The target was BPUM_2363, an uncharacterized methyltransferase from Bacillus pumilus. The binding site spanned several helices and their neighbouring loops.

Target sequence: MGREFLSLFDHWADSYDDTVSGHDEQYEEVFRRYSVILKEIVHRAGQHVLEFGSGTGNLTAALLAADKNVFGVEPSDAMKKAALQKGIPDVFHDGDFLSFPAPPFEPDTIVSSYAFHHLTDEEKKQAIHTYSNILHSDGKIVFADTMFQNQSAHQAEIDKAKAAGFDQLAEDLETEYYPSIDVLKQIFEEEGFSTSFHQMNDFVWIVEAKKRE

Starting nanobody (VHH) sequence: EVQLLESGGGEVQPGGSLRLSCAASGFDFQDVYMSWYRQAPGKQREWVSTINPGGKPYYAESVKGRFTISRDNAKNTLYLQMSSLRAEDTAVYYCAALVFDFDIVGHGGGFFIVYWGQGTLVTVKP

Predicted starting complex, target first:
Amino acid sequence: MGREFLSLFDHWADSYDDTVSGHDEQYEEVFRRYSVILKEIVHRAGQHVLEFGSGTGNLTAALLAADKNVFGVEPSDAMKKAALQKGIPDVFHDGDFLSFPAPPFEPDTIVSSYAFHHLTDEEKKQAIHTYSNILHSDGKIVFADTMFQNQSAHQAEIDKAKAAGFDQLAEDLETEYYPSIDVLKQIFEEEGFSTSFHQMNDFVWIVEAKKRE
Amino acid sequence: EVQLLESGGGEVQPGGSLRLSCAASGFDFQDVYMSWYRQAPGKQREWVSTINPGGKPYYAESVKGRFTISRDNAKNTLYLQMSSLRAEDTAVYYCAALVFDFDIVGHGGGFFIVYWGQGTLVTVKP
Repeated sequence: MGREFLSLFDHWADSYDDTVSGHDEQYEEVFRRYSVILKEIVHRAGQHVLEFGSGTGNLTAALLAADKNVFGVEPSDAMKKAALQKGIPDVFHDGDFLSFPAPPFEPDTIVSSYAFHHLTDEEKKQAIHTYSNILHSDGKIVFADTMFQNQSAHQAEIDKAKAAGFDQLAEDLETEYYPSIDVLKQIFEEEGFSTSFHQMNDFVWIVEAKKRE
Repeated sequence: EVQLLESGGGEVQPGGSLRLSCAASGFDFQDVYMSWYRQAPGKQREWVSTINPGGKPYYAESVKGRFTISRDNAKNTLYLQMSSLRAEDTAVYYCAALVFDFDIVGHGGGFFIVYWGQGTLVTVKP
């Protein structure tokens, strides 16, 4: 159901924004160009946005600042509390990628940042199937997440993290369901989307998936 | 320089009403999300209500139906109309401006700043 990492998210809630801001050397490259990544998602988004994995609300805030109508979905109460305490208005709803309340509008865009890799490939397929059915006919999906060209590239980053002494990063890379780009492209295309992939740093890519006419 | 000056606090009986105001200067008020927060003694500051530049309001569940946020962009003033007040509404109420700038690195992902007023005390008598 996409919630098996929930206790990990609760643990992260207190330190996530410090890590994102470059205060943790081992995640420095993962979050390189973070503001640019969020800006790219916002630029590609339409007016009626369903956001998954809102976290501490950084993408949420960027969308609201661009005057988007946002429905945020976040399973972690600790993450939601952190977002509210730093001044982000409460547009957050309990749910996950697979089970969520219906937004009060038809979304033209579905977005997520740094979260989709918590789903297995089968769960990713289920999610994209659901989204193809709820999106506006001209709708799109814009996800930023860690992706790898292939398994060799994935293993190389694990080995590099271990060699650098970045043991937590190496464990994250070994235990979470980071997709290969070819697999993710196939998942989207089987549900009637065309895709483009844009690399942002050594880890993070943005996929833009548009419903085919 | 940014200034946020709250007023309108005071003592009120349960079930009573108050109207808070926040006079803002030093930024383009019409382009900014404006919020009210409150802090009761011994508790963390909590979000109460937000209004976007176009006038769309958002409310915490605990105040829905009792509080109304509004803004007057011509006067650079934010308002909170509070009614059906309860003892648990006793708090210092703060005006806040949420200013986004994609080019500024800051807390919470590096691209926004929250400016805070000094607060105005609301006391609902037991």

All structures and outcomes were computed predictions, not experimental measurements. Numbering is sequential along each chain rather than by an antibody scheme, and all mutations were in the binder.

Initially, binder Tyr33, Tyr37, Trp47, Thr50 and Tyr58 gathered around the target's Gly87–Val91 loop. The CDR3 phenylalanines 100, 102 and 111 lay against target helices bearing Leu38, Lys39, Asn58, Ala61, Ala62 and Ala65.

## Variant 1

Tyr33→Ile in CDR1, with Phe102→Leu, Gly106→Glu and Gly108→Pro in CDR3, was expected to raise affinity, and this variant became the current lead. Ile33 gave up tyrosine's hydrogen bond to the target Leu64 backbone and its contact with Pro89, resting instead on Leu64 and Ala65, a plausible match for an aliphatic side chain. Position 102 moved from target Lys39 and Ala62 to Ser35, while Glu106 and Pro108 had no stable partners.

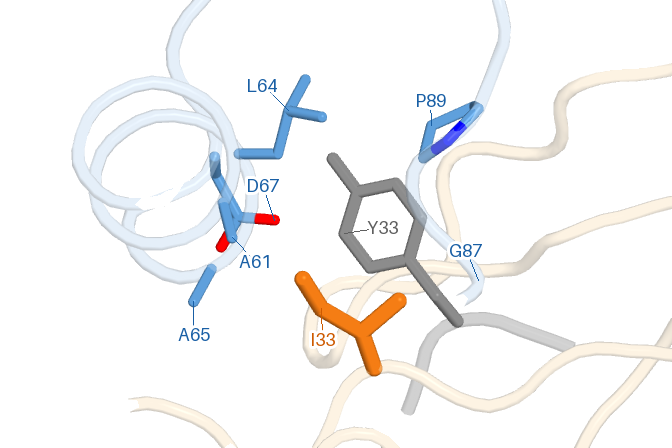
Tyr33→Ile (old side chain gray, new orange) with target residues in blue, including Leu64, Ala65 and Pro89. These views use one predicted model apiece and draw its polar contacts as dashes; a bond that most other predictions lack is treated as absent in the text.

## Variant 2

The predicted effect of Pro53→Lys in CDR2, with Leu98→Val and His107→Asn in CDR3, was a reduction in binding. All three original residues had only grazed the target. Lys53 reached target Asp67 and the Ala65 backbone, but binder Ile33 lost target Ala65 and binder Asn52 lost its hydrogen bond to target Leu64, possibly outweighing the gain.

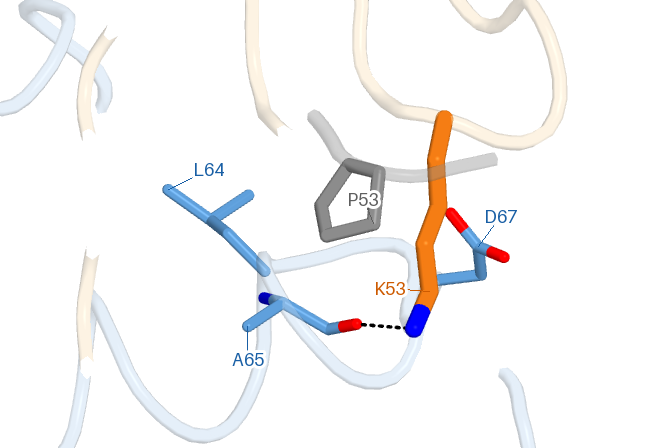
Pro53→Lys with target Leu64, Ala65 and Asp67.

## Variant 3

Thr50→Val in CDR2 and Phe100→Ser in CDR3 destabilized the modelled complex. Val50 met target Pro89 as threonine had, and position 100 had no stable contact before or after. Framework Trp47 lost its packing against target Pro89, which may have contributed.

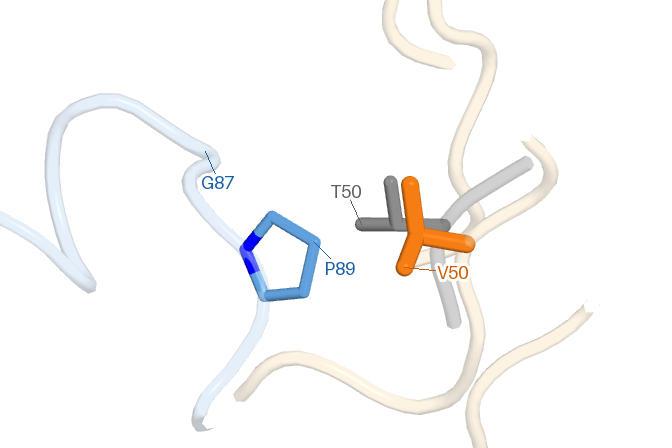
Thr50→Val with target Gly87 and Pro89.

## Variant 4

Pro53→Leu, Leu102→Glu, His107→Ser and Gly109→Val were expected to leave affinity intact and were not kept. In a shifted pose, Glu102 formed a salt bridge with target Lys39, and the previously free position 109 reached target Trp12 and Tyr16. Lost CDR2 hydrogen bonds to target Leu64 and Asp67 may have offset these gains.

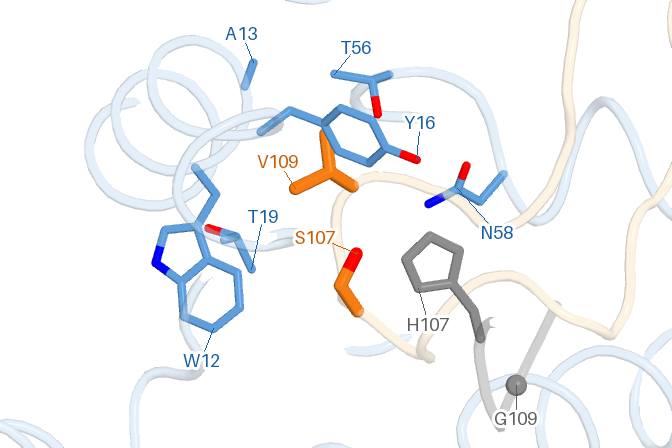
Gly109→Val and His107→Ser with target Trp12, Tyr16 and Asn58, the old binder superposed on the new pose.

## Variant 5

Judged against the current lead, the computed effect of Asn52→Leu, His107→Tyr and Pro108→Ser was neutral, and the lead stood. Leu52 replaced a hydrogen bond to target Leu64 with packing against Leu64 and Asp67. The pose shifted, but positions 107 and 108 remained marginal to the interface.

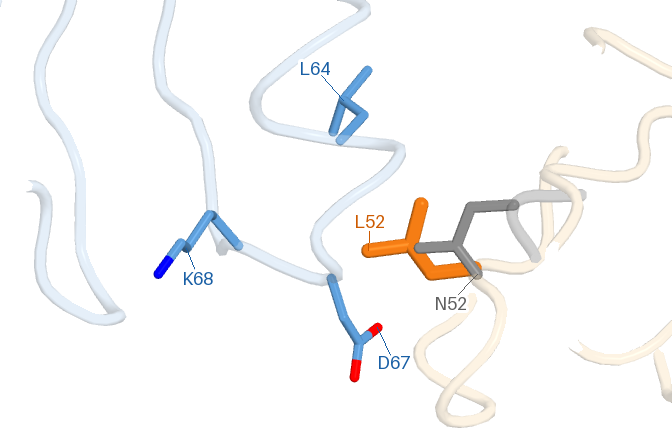
Asn52→Leu with target Leu64, Asp67 and Lys68.

## Variant 6

Gly109→Thr and Phe111→Val in CDR3 stabilized the predicted complex and were carried forward. Phe111 had only brushed target Ser21, whereas Val111 settled against target Tyr34 and Asn58, suggesting that the smaller side chain fitted these helices more readily. Thr109 made no stable contact, although an effect on loop shape could not be excluded.

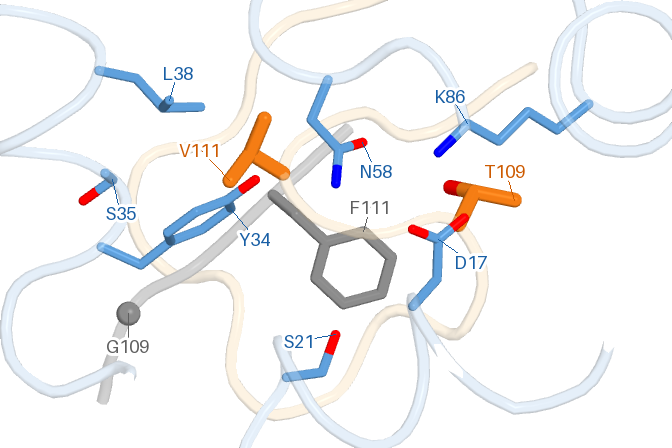
Phe111→Val and Gly109→Thr with target Ser21, Tyr34 and Asn58.

## Variant 7

Ile104→Asp and Val105→Asp in CDR3 were expected to raise affinity and joined the current lead. Neither position did more than skim target Ser35, so their own contacts did not explain the result. Elsewhere, binder Asn52 and Leu102 regained contacts with target Leu64 and Ser35, respectively. Aspartate may have suited these apparently exposed positions better than hydrophobic residues did.

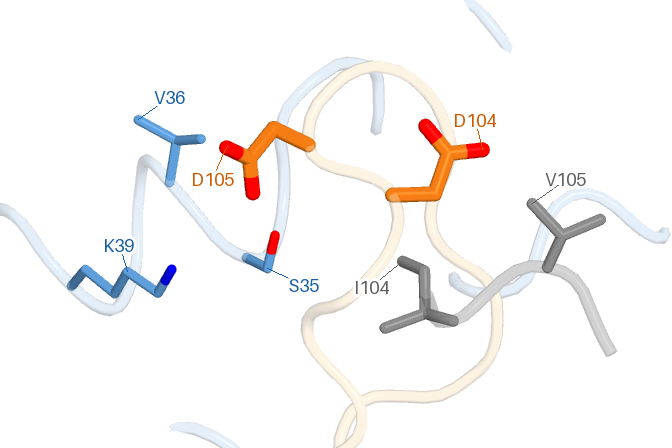
Val105→Asp and Ile104→Asp with target Ser35, Val36 and Lys39, the old binder superposed on the new pose.

## Variant 8

The predicted effect of Asn52→Leu, Gly110→Asp and Val114→Ser was an improvement in binding, and all were retained. Leu52 still lay against target Leu64 but without asparagine's hydrogen bond. Ser114 exchanged packing against target Lys86 for a hydrogen bond to its backbone, and Asp110 had no stable partner. Leu52 had also appeared in a neutral variant, and the gain could not be assigned to one mutation.

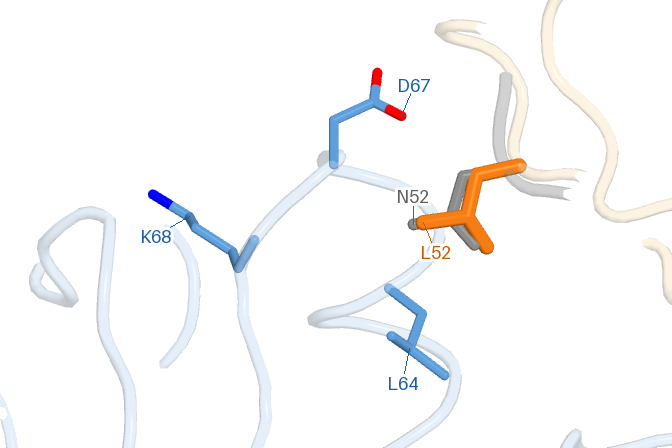
Asn52→Leu with target Leu64, Asp67 and Lys68.

## Variant 9

Phe100→Val, His107→Tyr and Phe112→Leu stabilized the modelled complex, giving a new current lead. Position 100 moved from target Lys39 to Ala61, Ala62 and Ala65, a nonpolar helix face that plausibly suited a compact side chain. Leu112 kept target Asn58 and Ala61 but released Ala62. Unlike the unengaged histidine, Tyr107 reached target Gly22 and Glu28.

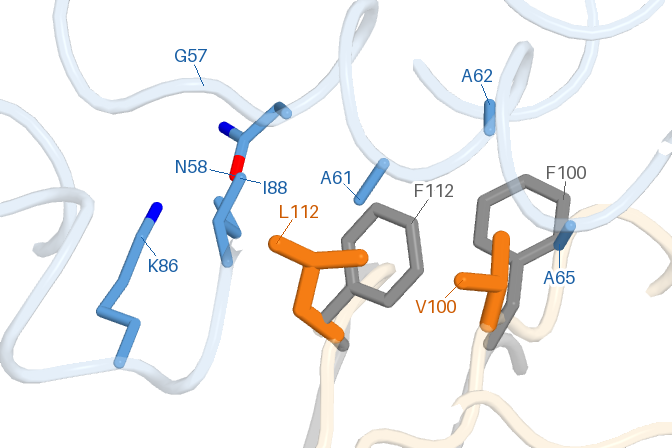
Phe112→Leu and Phe100→Val with target Asn58, Ala61, Ala62 and Ala65.

## Variant 10

Lys56→Gly in CDR2 and Tyr107→Asn were expected to leave affinity intact and were not adopted. Gly56 lost the hydrogen bond to target Asn69, and Asn107 left target Gly22 and Glu28, suggesting that these contacts were dispensable.

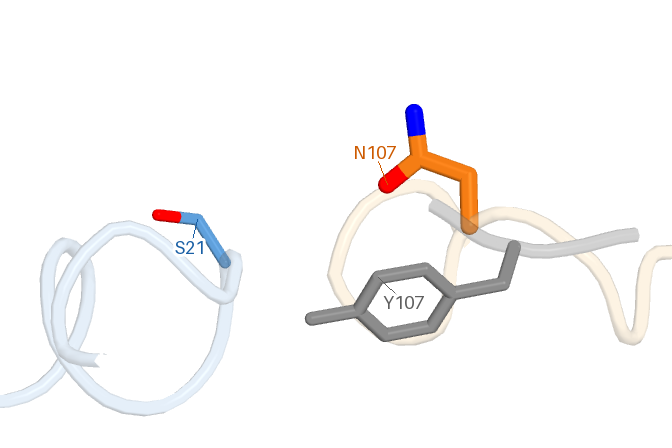
Tyr107→Asn with target Ser21, the old binder superposed on the new pose.

## Variant 11

The computed effect of Leu98→Val and Asp103→Thr on binding was neutral, so the current lead remained. Position 98 moved from target Ile88 to Gly87, and Thr103 lost the salt bridge to target Lys39. A new hydrogen bond from the binder's Leu102 backbone to that lysine may have compensated.

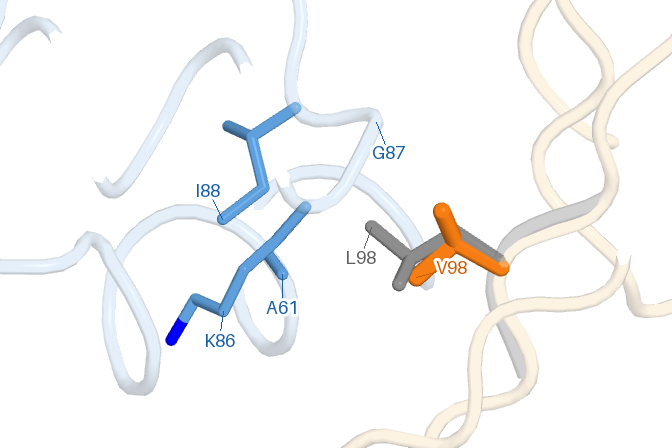
Leu98→Val with target Gly87 and Ile88.

## Variant 12

Val32→Ala in CDR1, with Leu98→Val and Asp103→Thr, left the predicted stability of the complex about the same and was not kept. Position 32 stayed off the interface, Val98 again met target Gly87, and Thr103 traded the salt bridge for a backbone hydrogen bond to target Ser35.

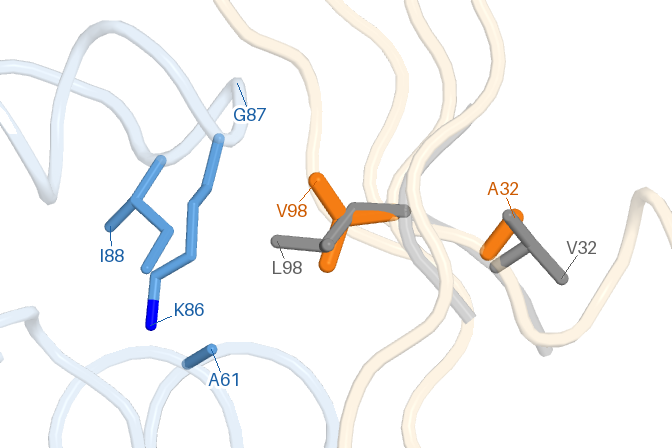
Leu98→Val and Val32→Ala with target Ala61, Gly87 and Ile88.

## Variant 13

Lys56→Gly and Asp103→Thr were expected to preserve affinity, and the current lead stood. The polar links to target Asn69 and Lys39 disappeared together. Surface interactions compete with water, which may explain why their loss was tolerated.

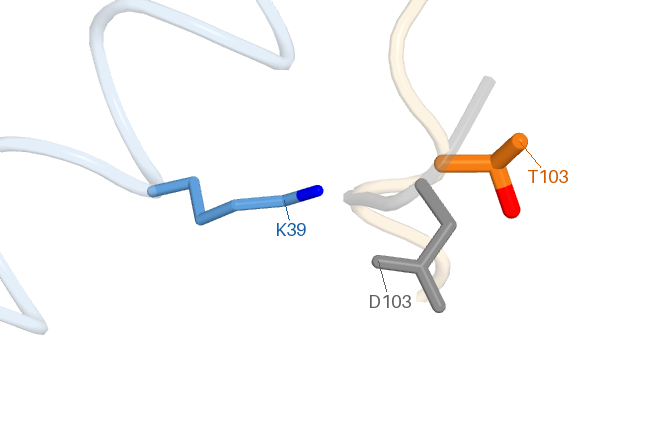
Asp103→Thr with target Lys39.

## Variant 14

The predicted effect of Thr109→Tyr, Val111→Ser, Leu112→Val and Ser114→Tyr was a reduction in binding. Tyr109 added packing along target Phe31–Tyr34, and Val112 kept leucine's partners. However, Ser111 retained only target Ser35, losing Tyr34, Leu38 and Asn58, and Tyr114 lost the hydrogen bond to target Lys86. These losses plausibly outweighed the new aromatic contacts.

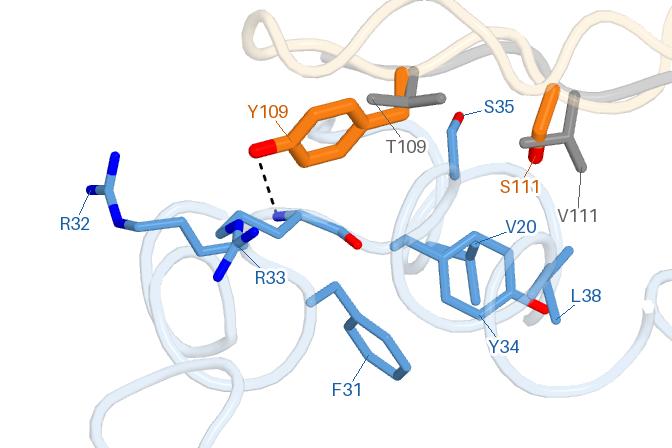
Thr109→Tyr and Val111→Ser with target Phe31, Arg33, Tyr34 and Leu38.

## Variant 15

Gly54→Lys in CDR2, with Leu98→Val and Asp103→Thr, left the modelled complex about as stable and was not retained. Lys54 lay against target Asp67 in place of glycine's backbone hydrogen bond. Val98 and Thr103 behaved as in variant 12, while binder Asp104 took over the salt bridge to target Lys39.

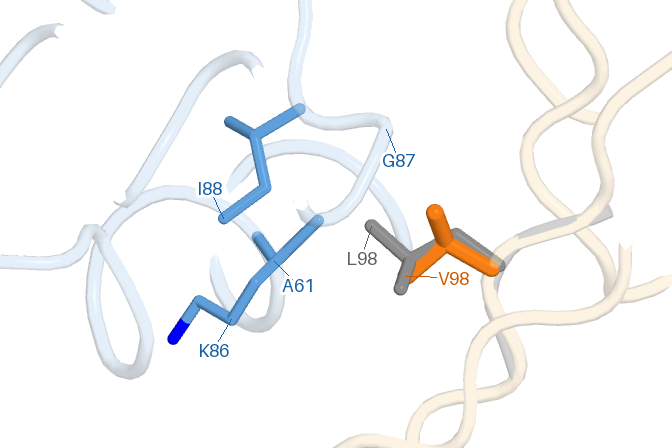
Leu98→Val with target Lys86, Gly87 and Ile88.

## Variant 16

Gln30→Ser, Gly54→Lys and Lys56→Gly were expected to leave affinity intact and were not carried forward. CDR1 position 30 remained unengaged. Lys54 both packed against target Asp67 and kept the backbone hydrogen bond, while Gly56 again released target Asn69.

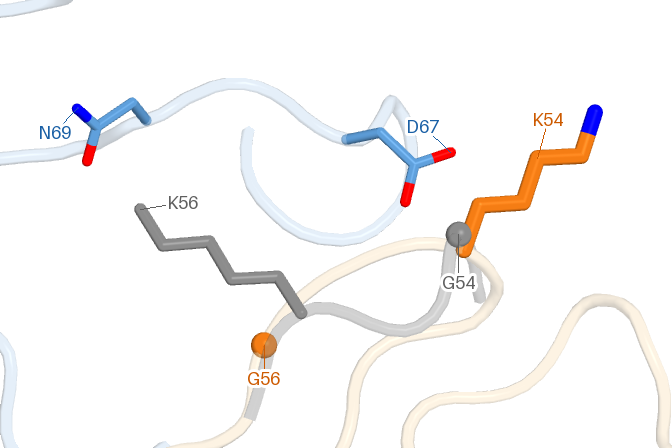
Gly54→Lys and Lys56→Gly with target Asp67 and Asn69.

## Variant 17

The predicted effect of Leu52→Trp, Val100→Trp, Tyr107→Gln and Ser114→Gln was a large reduction in binding. The binder could not be placed reliably, so its new contacts were unknown. Leu52 and Val100 had rested on the target's Ala61–Ala65 stretch, where tryptophans may have been too bulky.

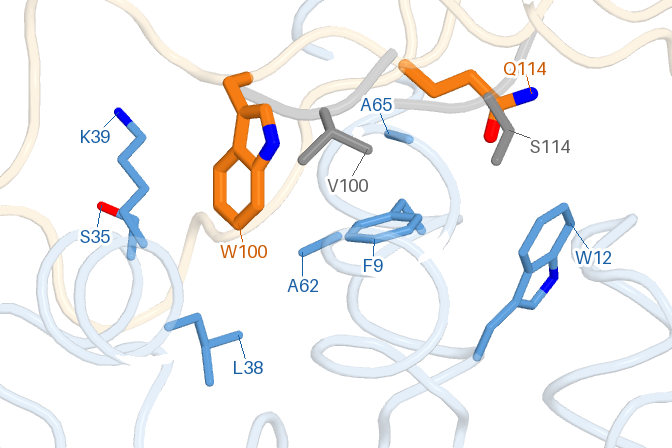
Val100→Trp and Ser114→Gln with target Trp12, Leu38, Ala62 and Ala65.

## Variant 18

Leu52→Tyr, Asp104→Phe and Leu112→His destabilized the modelled complex. Tyr52 only grazed target Leu64, and His112 lost target Asn58 and Ala61, suggesting that polar rings replaced the leucines poorly. Phe104 kept the backbone hydrogen bond to target Ser35, but framework Trp47 parted from target Pro89 and Asp90.

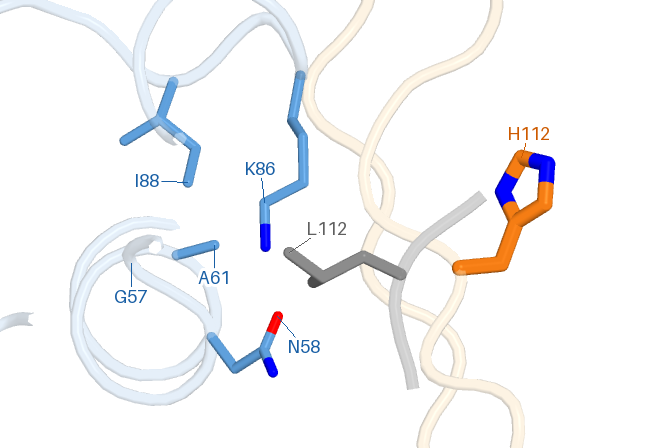
Leu112→His with target Asn58, Ala61 and Ile88.

## Final design

Variant 9 was the best overall, combining the mutations of variants 1, 6, 7, 8 and 9. It was predicted to bind far better than the starting design, with a confidently modelled interface.

Final sequence: EVQLLESGGGEVQPGGSLRLSCAASGFDFQDVIMSWYRQAPGKQREWVSTILPGGKPYYAESVKGRFTISRDNAKNTLYLQMSSLRAEDTAVYYCAALVVDLDDDEYPTDVLISYWGQGTLVTVKP

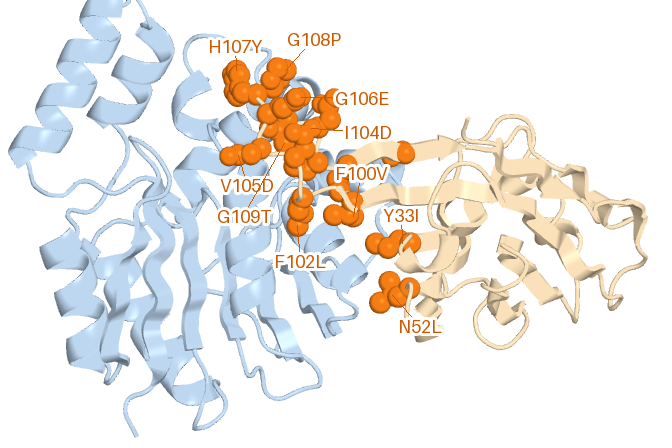
The final complex, with the target pale blue, the binder pale orange and side chains differing from the start as orange spheres.

The predictions favored aliphatic side chains against the target's helices, although mutations were always tested in groups and individual roles remain inferred. Binder Ile33 and Leu52 covered target Leu64, Val100 and Leu112 covered the target face from Asn58 to Ala65, and Leu102 and Val111 met the helix around target Leu38. Binder Tyr37, Trp47, Thr50 and Tyr58 held the target's Gly87–Val91 loop, and the small, polar Ser114 bonded to the target Lys86 backbone. Aspartates were favored at binder positions 104 and 105.

Binder Lys56, Asp103 and Tyr107 appeared replaceable despite their contacts. The predictions disfavored combinations that put bulky aromatics at binder position 52, tryptophan at 100 or polar residues at 111 or 112, or that drew binder Trp47 away from target Pro89.